The target is a DUF4279 domain-containing protein from Xanthomonadaceae.

Target sequence: MMSSEPHLTSDNFCSIAIYLYGNSISLESVSALLGLTPTRSRNRGDVRVTSSGSEVVQKIGFWEYRVKVNVDQASSSLFELMDLVKCDSLLGQAGIEKAELDIFVPLESGDSESGFSMEMPSGFLARLSKLGFDVVVTSR

Starting minibinder sequence: MEYSPEFLRRQVREFAESLSGRDFEDADDFAEAFEELIGRSGIGFTDFEYMYLLRQVARYLGREEFFPYL

This is the structural model for those sequences.
């Protein structure tokens, strides 16, 4: 049994997402602007009924494109994701009021051999800023 | 956001601790508990802050699968 294969270290995953928010966000226009189909989206005011009969009303419209990637390929995956975005700026278009690049790394504390590293060259950061992104990095 | 990132991170921790150890059957149970908790806090969060808190509390609890509102 092979227990030390390189692919086993590649089984540590992180999440990278584009989150776009707006009270008047147009989900169809966002998809057209980015050239992407969202993984999830909701309109402000969308209603869901819980199993107990309560209503949950969506407080703000959002558009999300989320990918789950191996931590060893986090930087390259981020670059590939942002290469899919074809516009130069997001804020004020299609009702977008806020843009977040969300990176979530749920690594266990005991996985010290792998670690997590993500490189963002200055030109990439400049592009994120021009697009209007805040970057949120969260680790467990 | 109306509040500082540090304040919001503290609120995430406090809200998550209040919900710690509870068994949620699904994301709707979580969302109801979160809505009640945030309402009792007396803190006037913006809608952007609400969505941030909901997402981060679920992550703090290790329940990312509850993201039906996120």

All structures and outcomes here came from structure prediction, and binding was never measured.

## Glu64 to Asn

The first mutant, with asparagine in place of the binder's Glu64, was level with the starting design by the score, so the start remained the running best. In helix 4, the glutamate had rested on target Phe104 and formed a salt bridge with Arg140. Asparagine kept only the Phe104 contact, suggesting that this charge pair was dispensable. Binder Arg55 also switched its hydrogen bond from target Tyr21 to Tyr19.

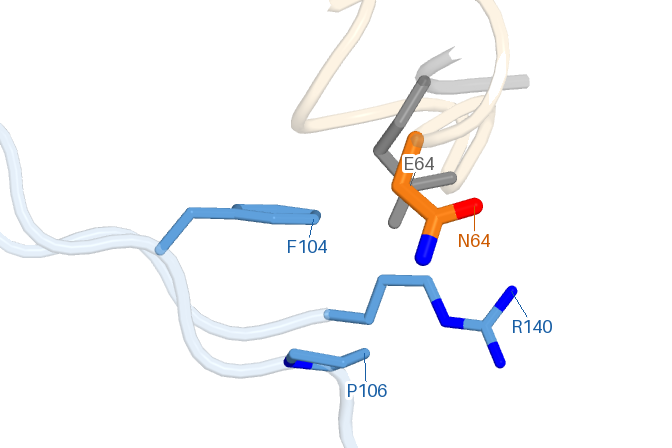
Asparagine in place of binder Glu64 near target Phe104 and Arg140, with the old side chain gray, the new one orange and target residues blue. Only one of the repeated predictions is pictured each time, with dashes for its possible hydrogen bonds; the description keeps to bonds found in a majority of the models.

## Met51 to Lys

Lysine in place of binder Met51, in helix 3, was strongly disfavored by the calculation. Methionine had lain against target Tyr21 and Ile60, whereas the mutant could not be placed reliably. A charged amine probably suited this hydrophobic patch poorly.

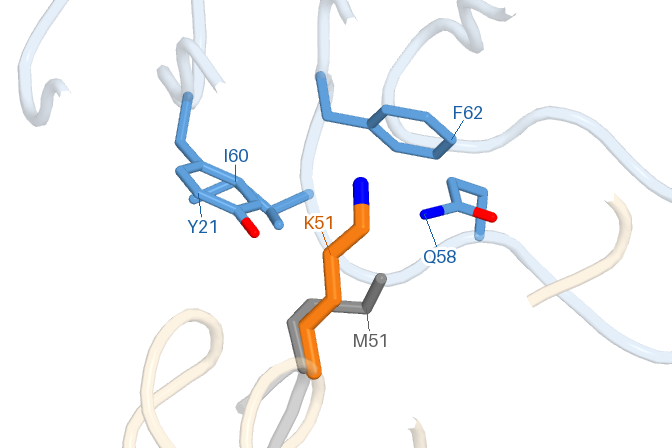
Lysine in place of binder Met51, overlaid on the earlier design's pose, with target Tyr21, Ile60 and Phe62.

## Arg59 to His

Histidine in place of binder Arg59 made no appreciable difference to the calculation and was not kept. This helix 3 arginine had touched target Phe104 and paired with Asp102, but also sat near the positive Arg66. Histidine retained just the Phe104 contact. Losing an attraction and a repulsion together may have evened out.

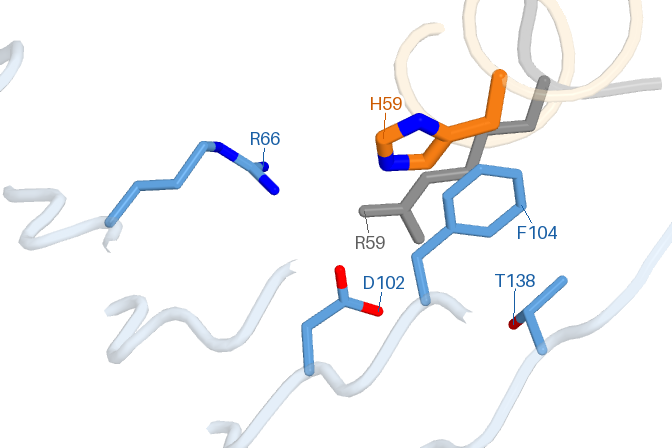
Histidine in place of binder Arg59, with target Arg66, Asp102 and Phe104.

## Tyr50 to Phe

With phenylalanine in place of binder Tyr50, the design was expected to be a stronger binder and became the running best. Both rings lay against target Lys59 from helix 3, so the contacts did not explain the gain. Possibly the hydroxyl had cost some desolvation without earning a hydrogen bond to the target.

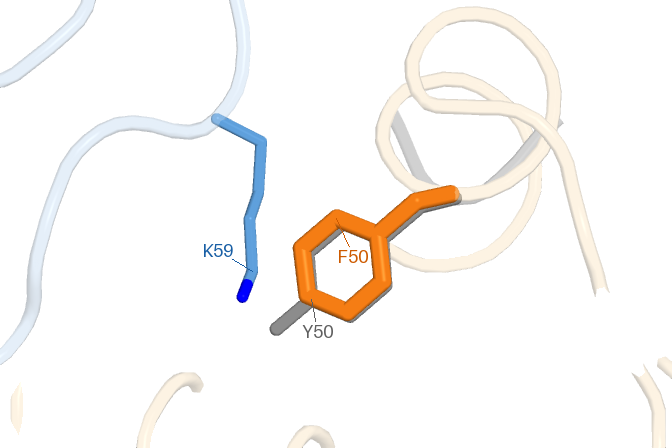
Phenylalanine in place of binder Tyr50, beside target Lys59.

## Met51 to Leu

Leucine in place of binder Met51 was inferior by the score. In the running best, methionine reached target Phe62. Leucine met Tyr21 and Ile60 instead, and binder Asp47 lost contact with target Lys59. Taken with the lysine mutant, this suggested a need for both nonpolar character and methionine's flexible reach.

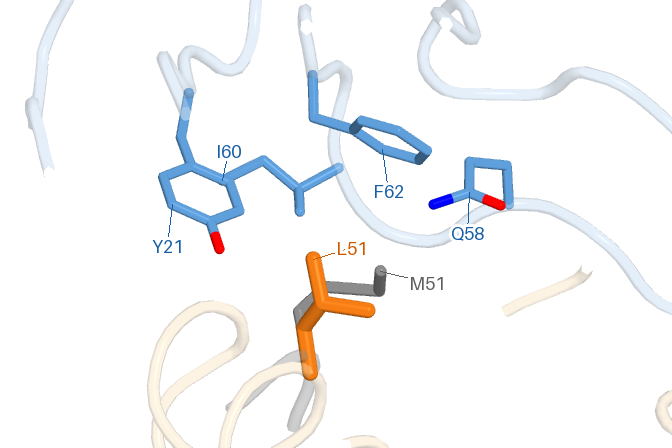
Leucine in place of binder Met51, with target Tyr21, Ile60 and Phe62.

## Gln56 to Arg

The calculation disfavored arginine in place of binder Gln56. From helix 3, glutamine had touched target Thr138 and hydrogen-bonded to it. The mutant's binding position was uncertain, but a longer, charged side chain may have been unable to reproduce that close polar fit.

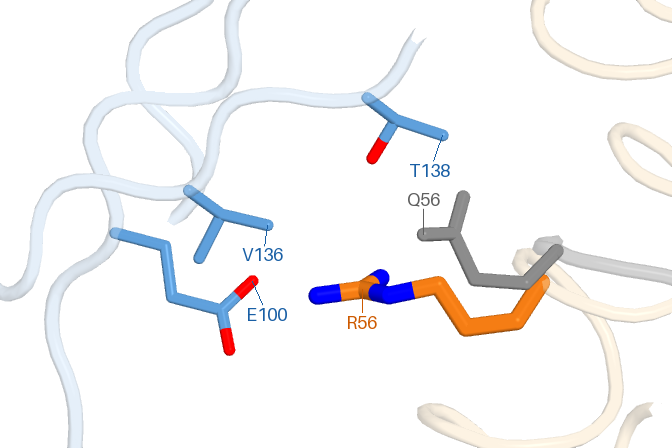
Arginine in place of binder Gln56, with target Glu100, Val136 and Thr138.

## Arg55 to Lys

Lysine in place of binder Arg55 was expected to bind about as well as the running best, which stayed unchanged. The helix 3 arginine had lain against target Tyr19, hydrogen-bonded to Tyr21 and formed salt bridges with Glu100 and Asp102. Lysine preserved all but the Asp102 interactions, so another long, positive side chain apparently sufficed.

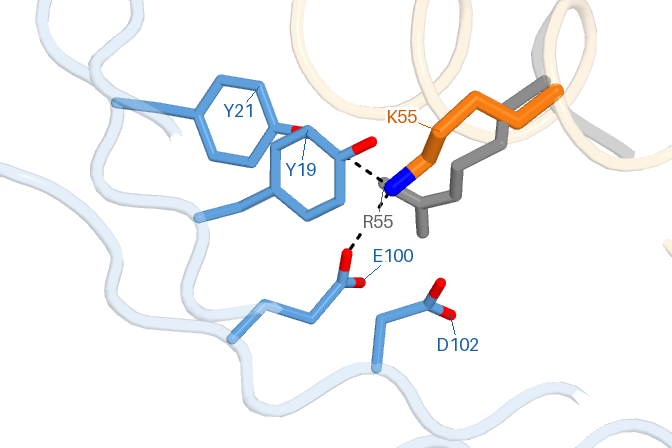
Lysine in place of binder Arg55, with target Tyr19, Tyr21, Glu100 and Asp102.

## Glu32 to Asp

Aspartate in place of binder Glu32, in helix 2, gave what was expected to be a weaker binder. Glutamate had touched target Thr50 and hydrogen-bonded to Ser54, while the mutant yielded no dependable arrangement. Since the charge was unchanged, shorter reach was a plausible cause.

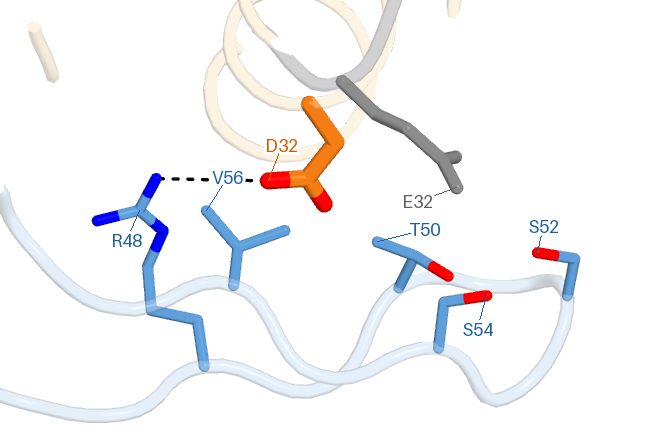
Aspartate in place of binder Glu32, with target Arg48, Thr50 and Ser54.

## Arg55 to His

Histidine in place of binder Arg55 was far inferior by the score. The model no longer settled on a complex. Unlike arginine and lysine, histidine is short and mostly neutral, so it probably could not extend past target Tyr19 and Tyr21 to complement the acidic Glu100 and Asp102.

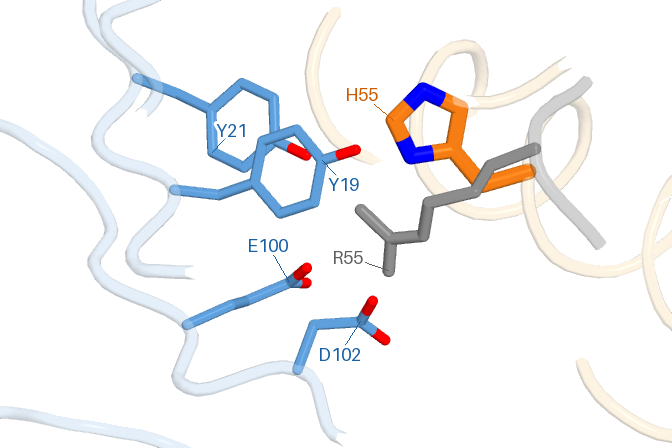
Histidine in place of binder Arg55, with target Tyr19, Tyr21, Glu100 and Asp102.

## Arg59 to Ala

A mutant with alanine in place of binder Arg59 was expected to be a much weaker binder. Its placement was unreliable. Histidine had already given up the salt bridge to target Asp102 at no clear cost, so the likelier problem was too little side chain to cover Phe104.

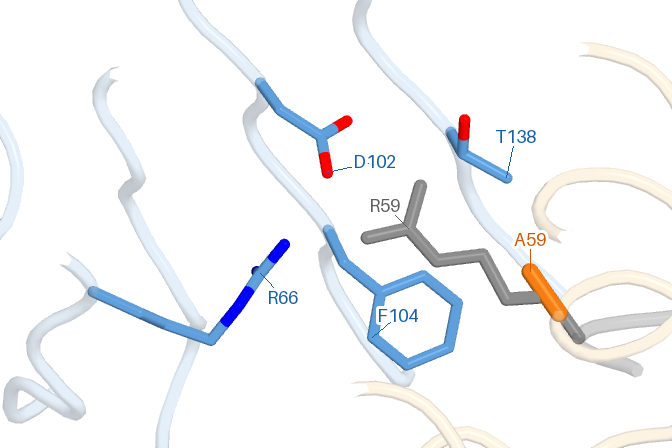
Alanine in place of binder Arg59, with target Arg66, Asp102 and Phe104.

## Phe67 to Leu

Leucine in place of binder Phe67, in helix 4, was heavily disfavored by the calculation. No trustworthy complex emerged. Phenylalanine's contact had been a backbone hydrogen bond to target Arg40, which leucine could also make, so this did not explain the loss. The ring may have helped hold the helix in position.

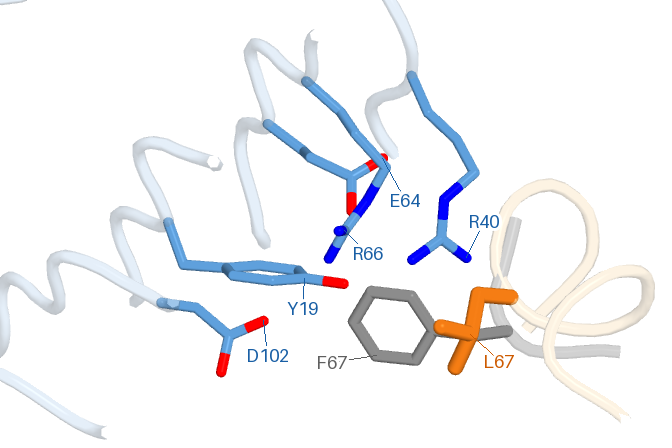
Leucine in place of binder Phe67, with target Tyr19, Arg40 and Arg66.

## Asp47 to Trp

By the score, tryptophan in place of binder Asp47 was greatly inferior. Aspartate had nestled against target Lys59 and Ile60 from helix 3, and the mutant could not be positioned with confidence. The large indole may have crowded that loop, while also removing a negative charge near the lysine.

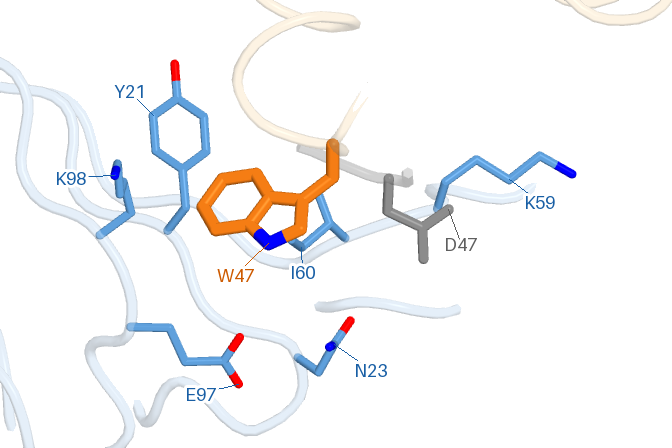
Tryptophan in place of binder Asp47, with target Lys59, Ile60 and Lys98.

## Phe48 to Glu

Glutamate in place of binder Phe48 was expected to make a far weaker binder. The helix 3 ring had sat among target Tyr21, Ile60, Glu97 and Lys98. The mutant's binding mode was unresolved, plausibly because a carboxylate could not replace that broad contact and brought negative charge close to Glu97.

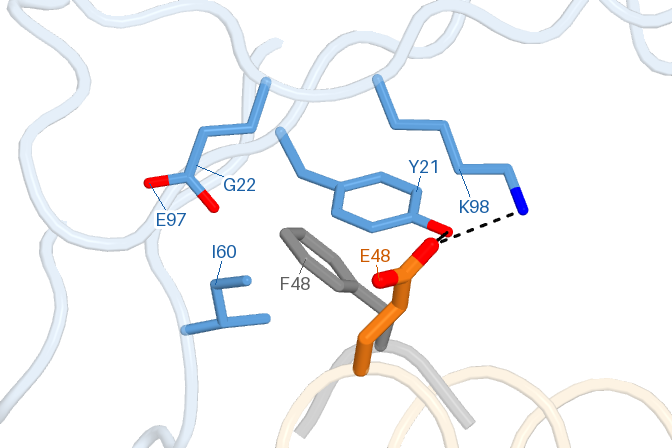
Glutamate in place of binder Phe48, with target Tyr21, Ile60, Glu97 and Lys98.

## Pro68 to Leu

The calculation favored leucine in place of binder Pro68, and this mutant became the running best, retaining Phe50. Proline, in helix 4, had only grazed target Arg40. Leucine made a backbone hydrogen bond to it and leaned on Arg66, so a longer side chain and freer backbone may both have helped. Binder Arg59 was also no longer close to the like charge of target Arg66, and binder Phe48 traded contact with target Ile60 for Glu100.

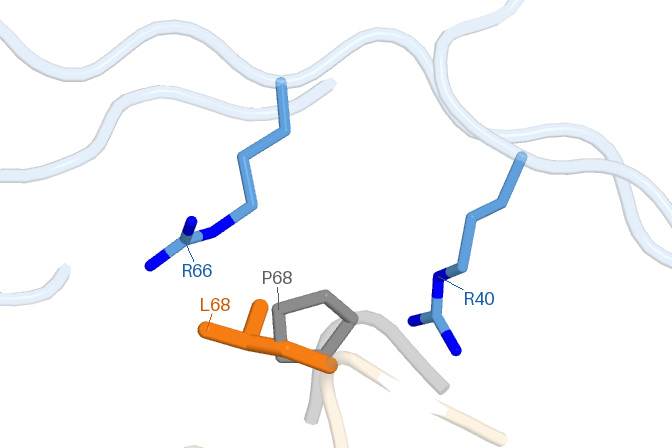
Leucine in place of binder Pro68, with target Arg40 and Arg66.

## Phe48 to Asn

Asparagine in place of binder Phe48 proved markedly inferior by the score. Where the ring had spanned target Tyr21, Lys98 and Glu100, asparagine reached only Tyr21. The binder's Glu35 lost its salt bridge to target Lys59, and its Phe67 left Tyr19. New bonds from binder Arg59 to target Thr138 and from binder Tyr69's backbone to target Arg40 did not compensate. Since a neutral replacement also fared badly, loss of the ring seemed more important than charge.

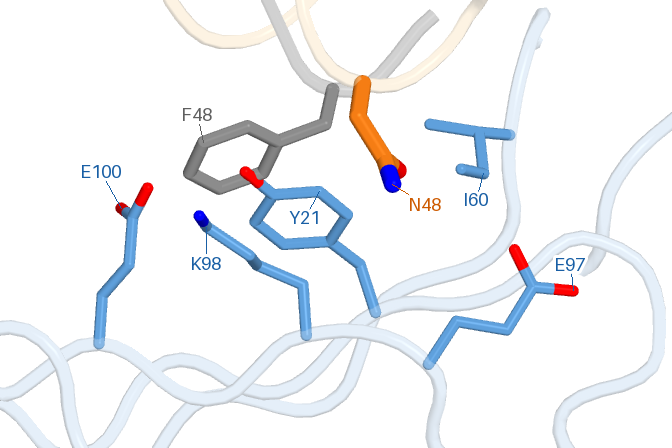
Asparagine in place of binder Phe48, with target Tyr21, Lys98 and Glu100.

## Tyr69 to Gln

Glutamine in place of binder Tyr69 was superior by the score and joined Phe50 and Leu68 in the running best. Tyrosine, in helix 4, had made a backbone hydrogen bond to target Arg42, whereas glutamine merely brushed Arg40 and Arg42. Binder Tyr60 gained contact with target Arg140, while binder Glu25 lost a hydrogen bond to target Ser51 and binder Glu35 stopped pressing against Lys59. These mixed changes offered no clear explanation.

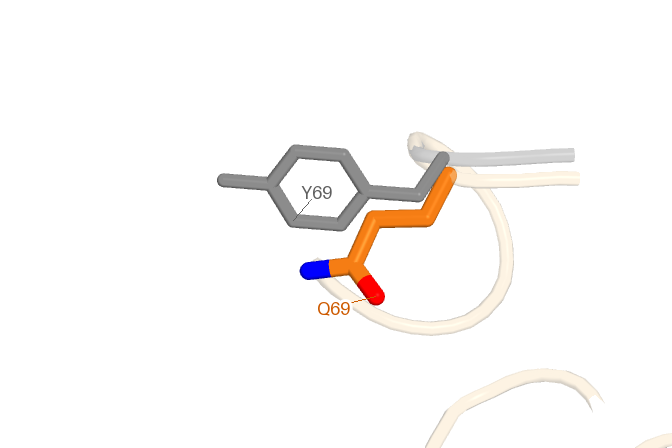
Glutamine in place of binder Tyr69, with no target residue near enough to be drawn.

## Phe48 to Tyr

Tyrosine in place of binder Phe48 was favored by the calculation and was carried into the running best. Phenylalanine had contacted target Tyr21, Ile60, Glu97 and Lys98. Tyrosine lay against Tyr21, Lys98 and Glu100 and hydrogen-bonded to Glu100. It apparently preserved the aromatic surface that glutamate and asparagine lacked while adding a well-placed polar group.

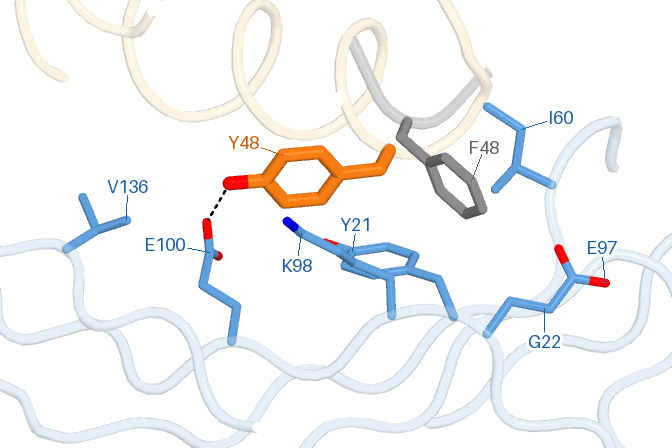
Tyrosine in place of binder Phe48, with target Tyr21, Lys98 and Glu100.

## Glu64 to Ile

With isoleucine in place of binder Glu64, the mutant was expected to be a much weaker binder. Contact with target Phe104 survived, but the glutamate's salt bridge, now with Arg66, disappeared. So did the hydrogen bond from binder Asp26 to target Ser51 and the salt bridge from binder Glu35 to target Lys59. Asparagine had been tolerated in the starting design, so polarity or shape may have mattered more than charge, although the backgrounds differed.

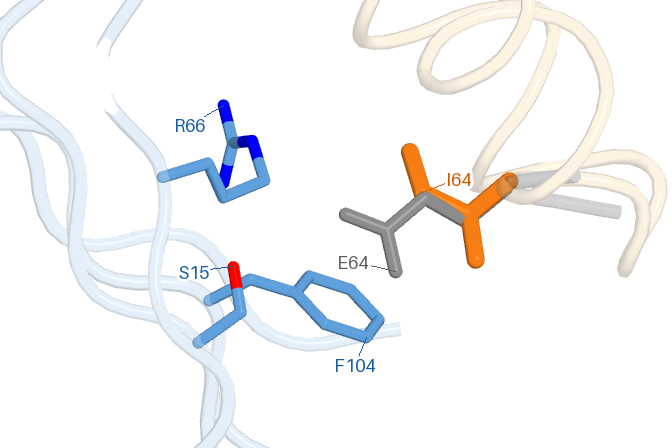
Isoleucine in place of binder Glu64, with target Ser15, Arg66 and Phe104.

## What the predictions favored

The best design carried Tyr48, Phe50, Leu68 and Gln69. It was far superior to the start by the score, and its interface was predicted with confidence.

Best design: MEYSPEFLRRQVREFAESLSGRDFEDADDFAEAFEELIGRSGIGFTDYEFMYLLRQVARYLGREEFFLQL

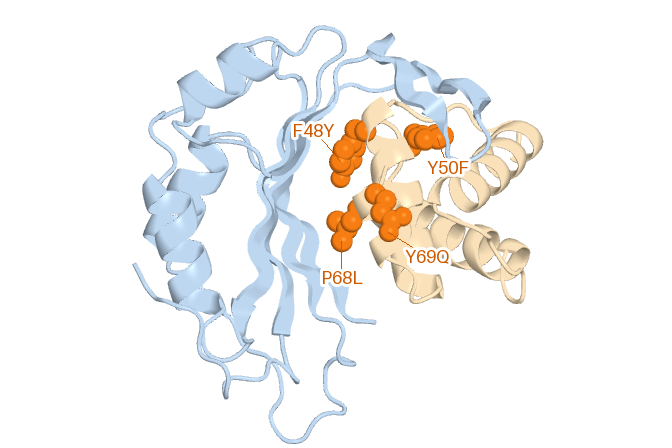
The whole final complex, with the target pale blue, the binder pale orange and side chains that differ from the start as orange spheres.

Binder helix 3 carried the center of the interface. The predictions favored an aromatic ring at position 48, preferably tyrosine bonding to target Glu100, and phenylalanine at 50 beside the Lys59–Ile60 loop. They preferred methionine at 51 against target Tyr21, Ile60 and Phe62, a long positive side chain at 55 toward Glu100, and glutamine at 56 for Thr138. Position 59 appeared to need enough bulk to cover target Phe104, with arginine or histidine serving.

In helix 4, the predictions favored a polar residue at 64, phenylalanine at 67 near target Tyr19, leucine at 68 against Arg66 and glutamine at 69. The backbone of the binder's C-terminal stretch bonded to target Arg40 and Arg42. In helix 2, the acidic Asp28 and Glu35 paired with target Arg48 and Lys59, though neither was varied.

The calculations argued against removing the ring at binder position 48 or 67, putting lysine or leucine at 51, shortening 32, using histidine at 55 or alanine at 59, and introducing tryptophan at 47, arginine at 56 or isoleucine at 64.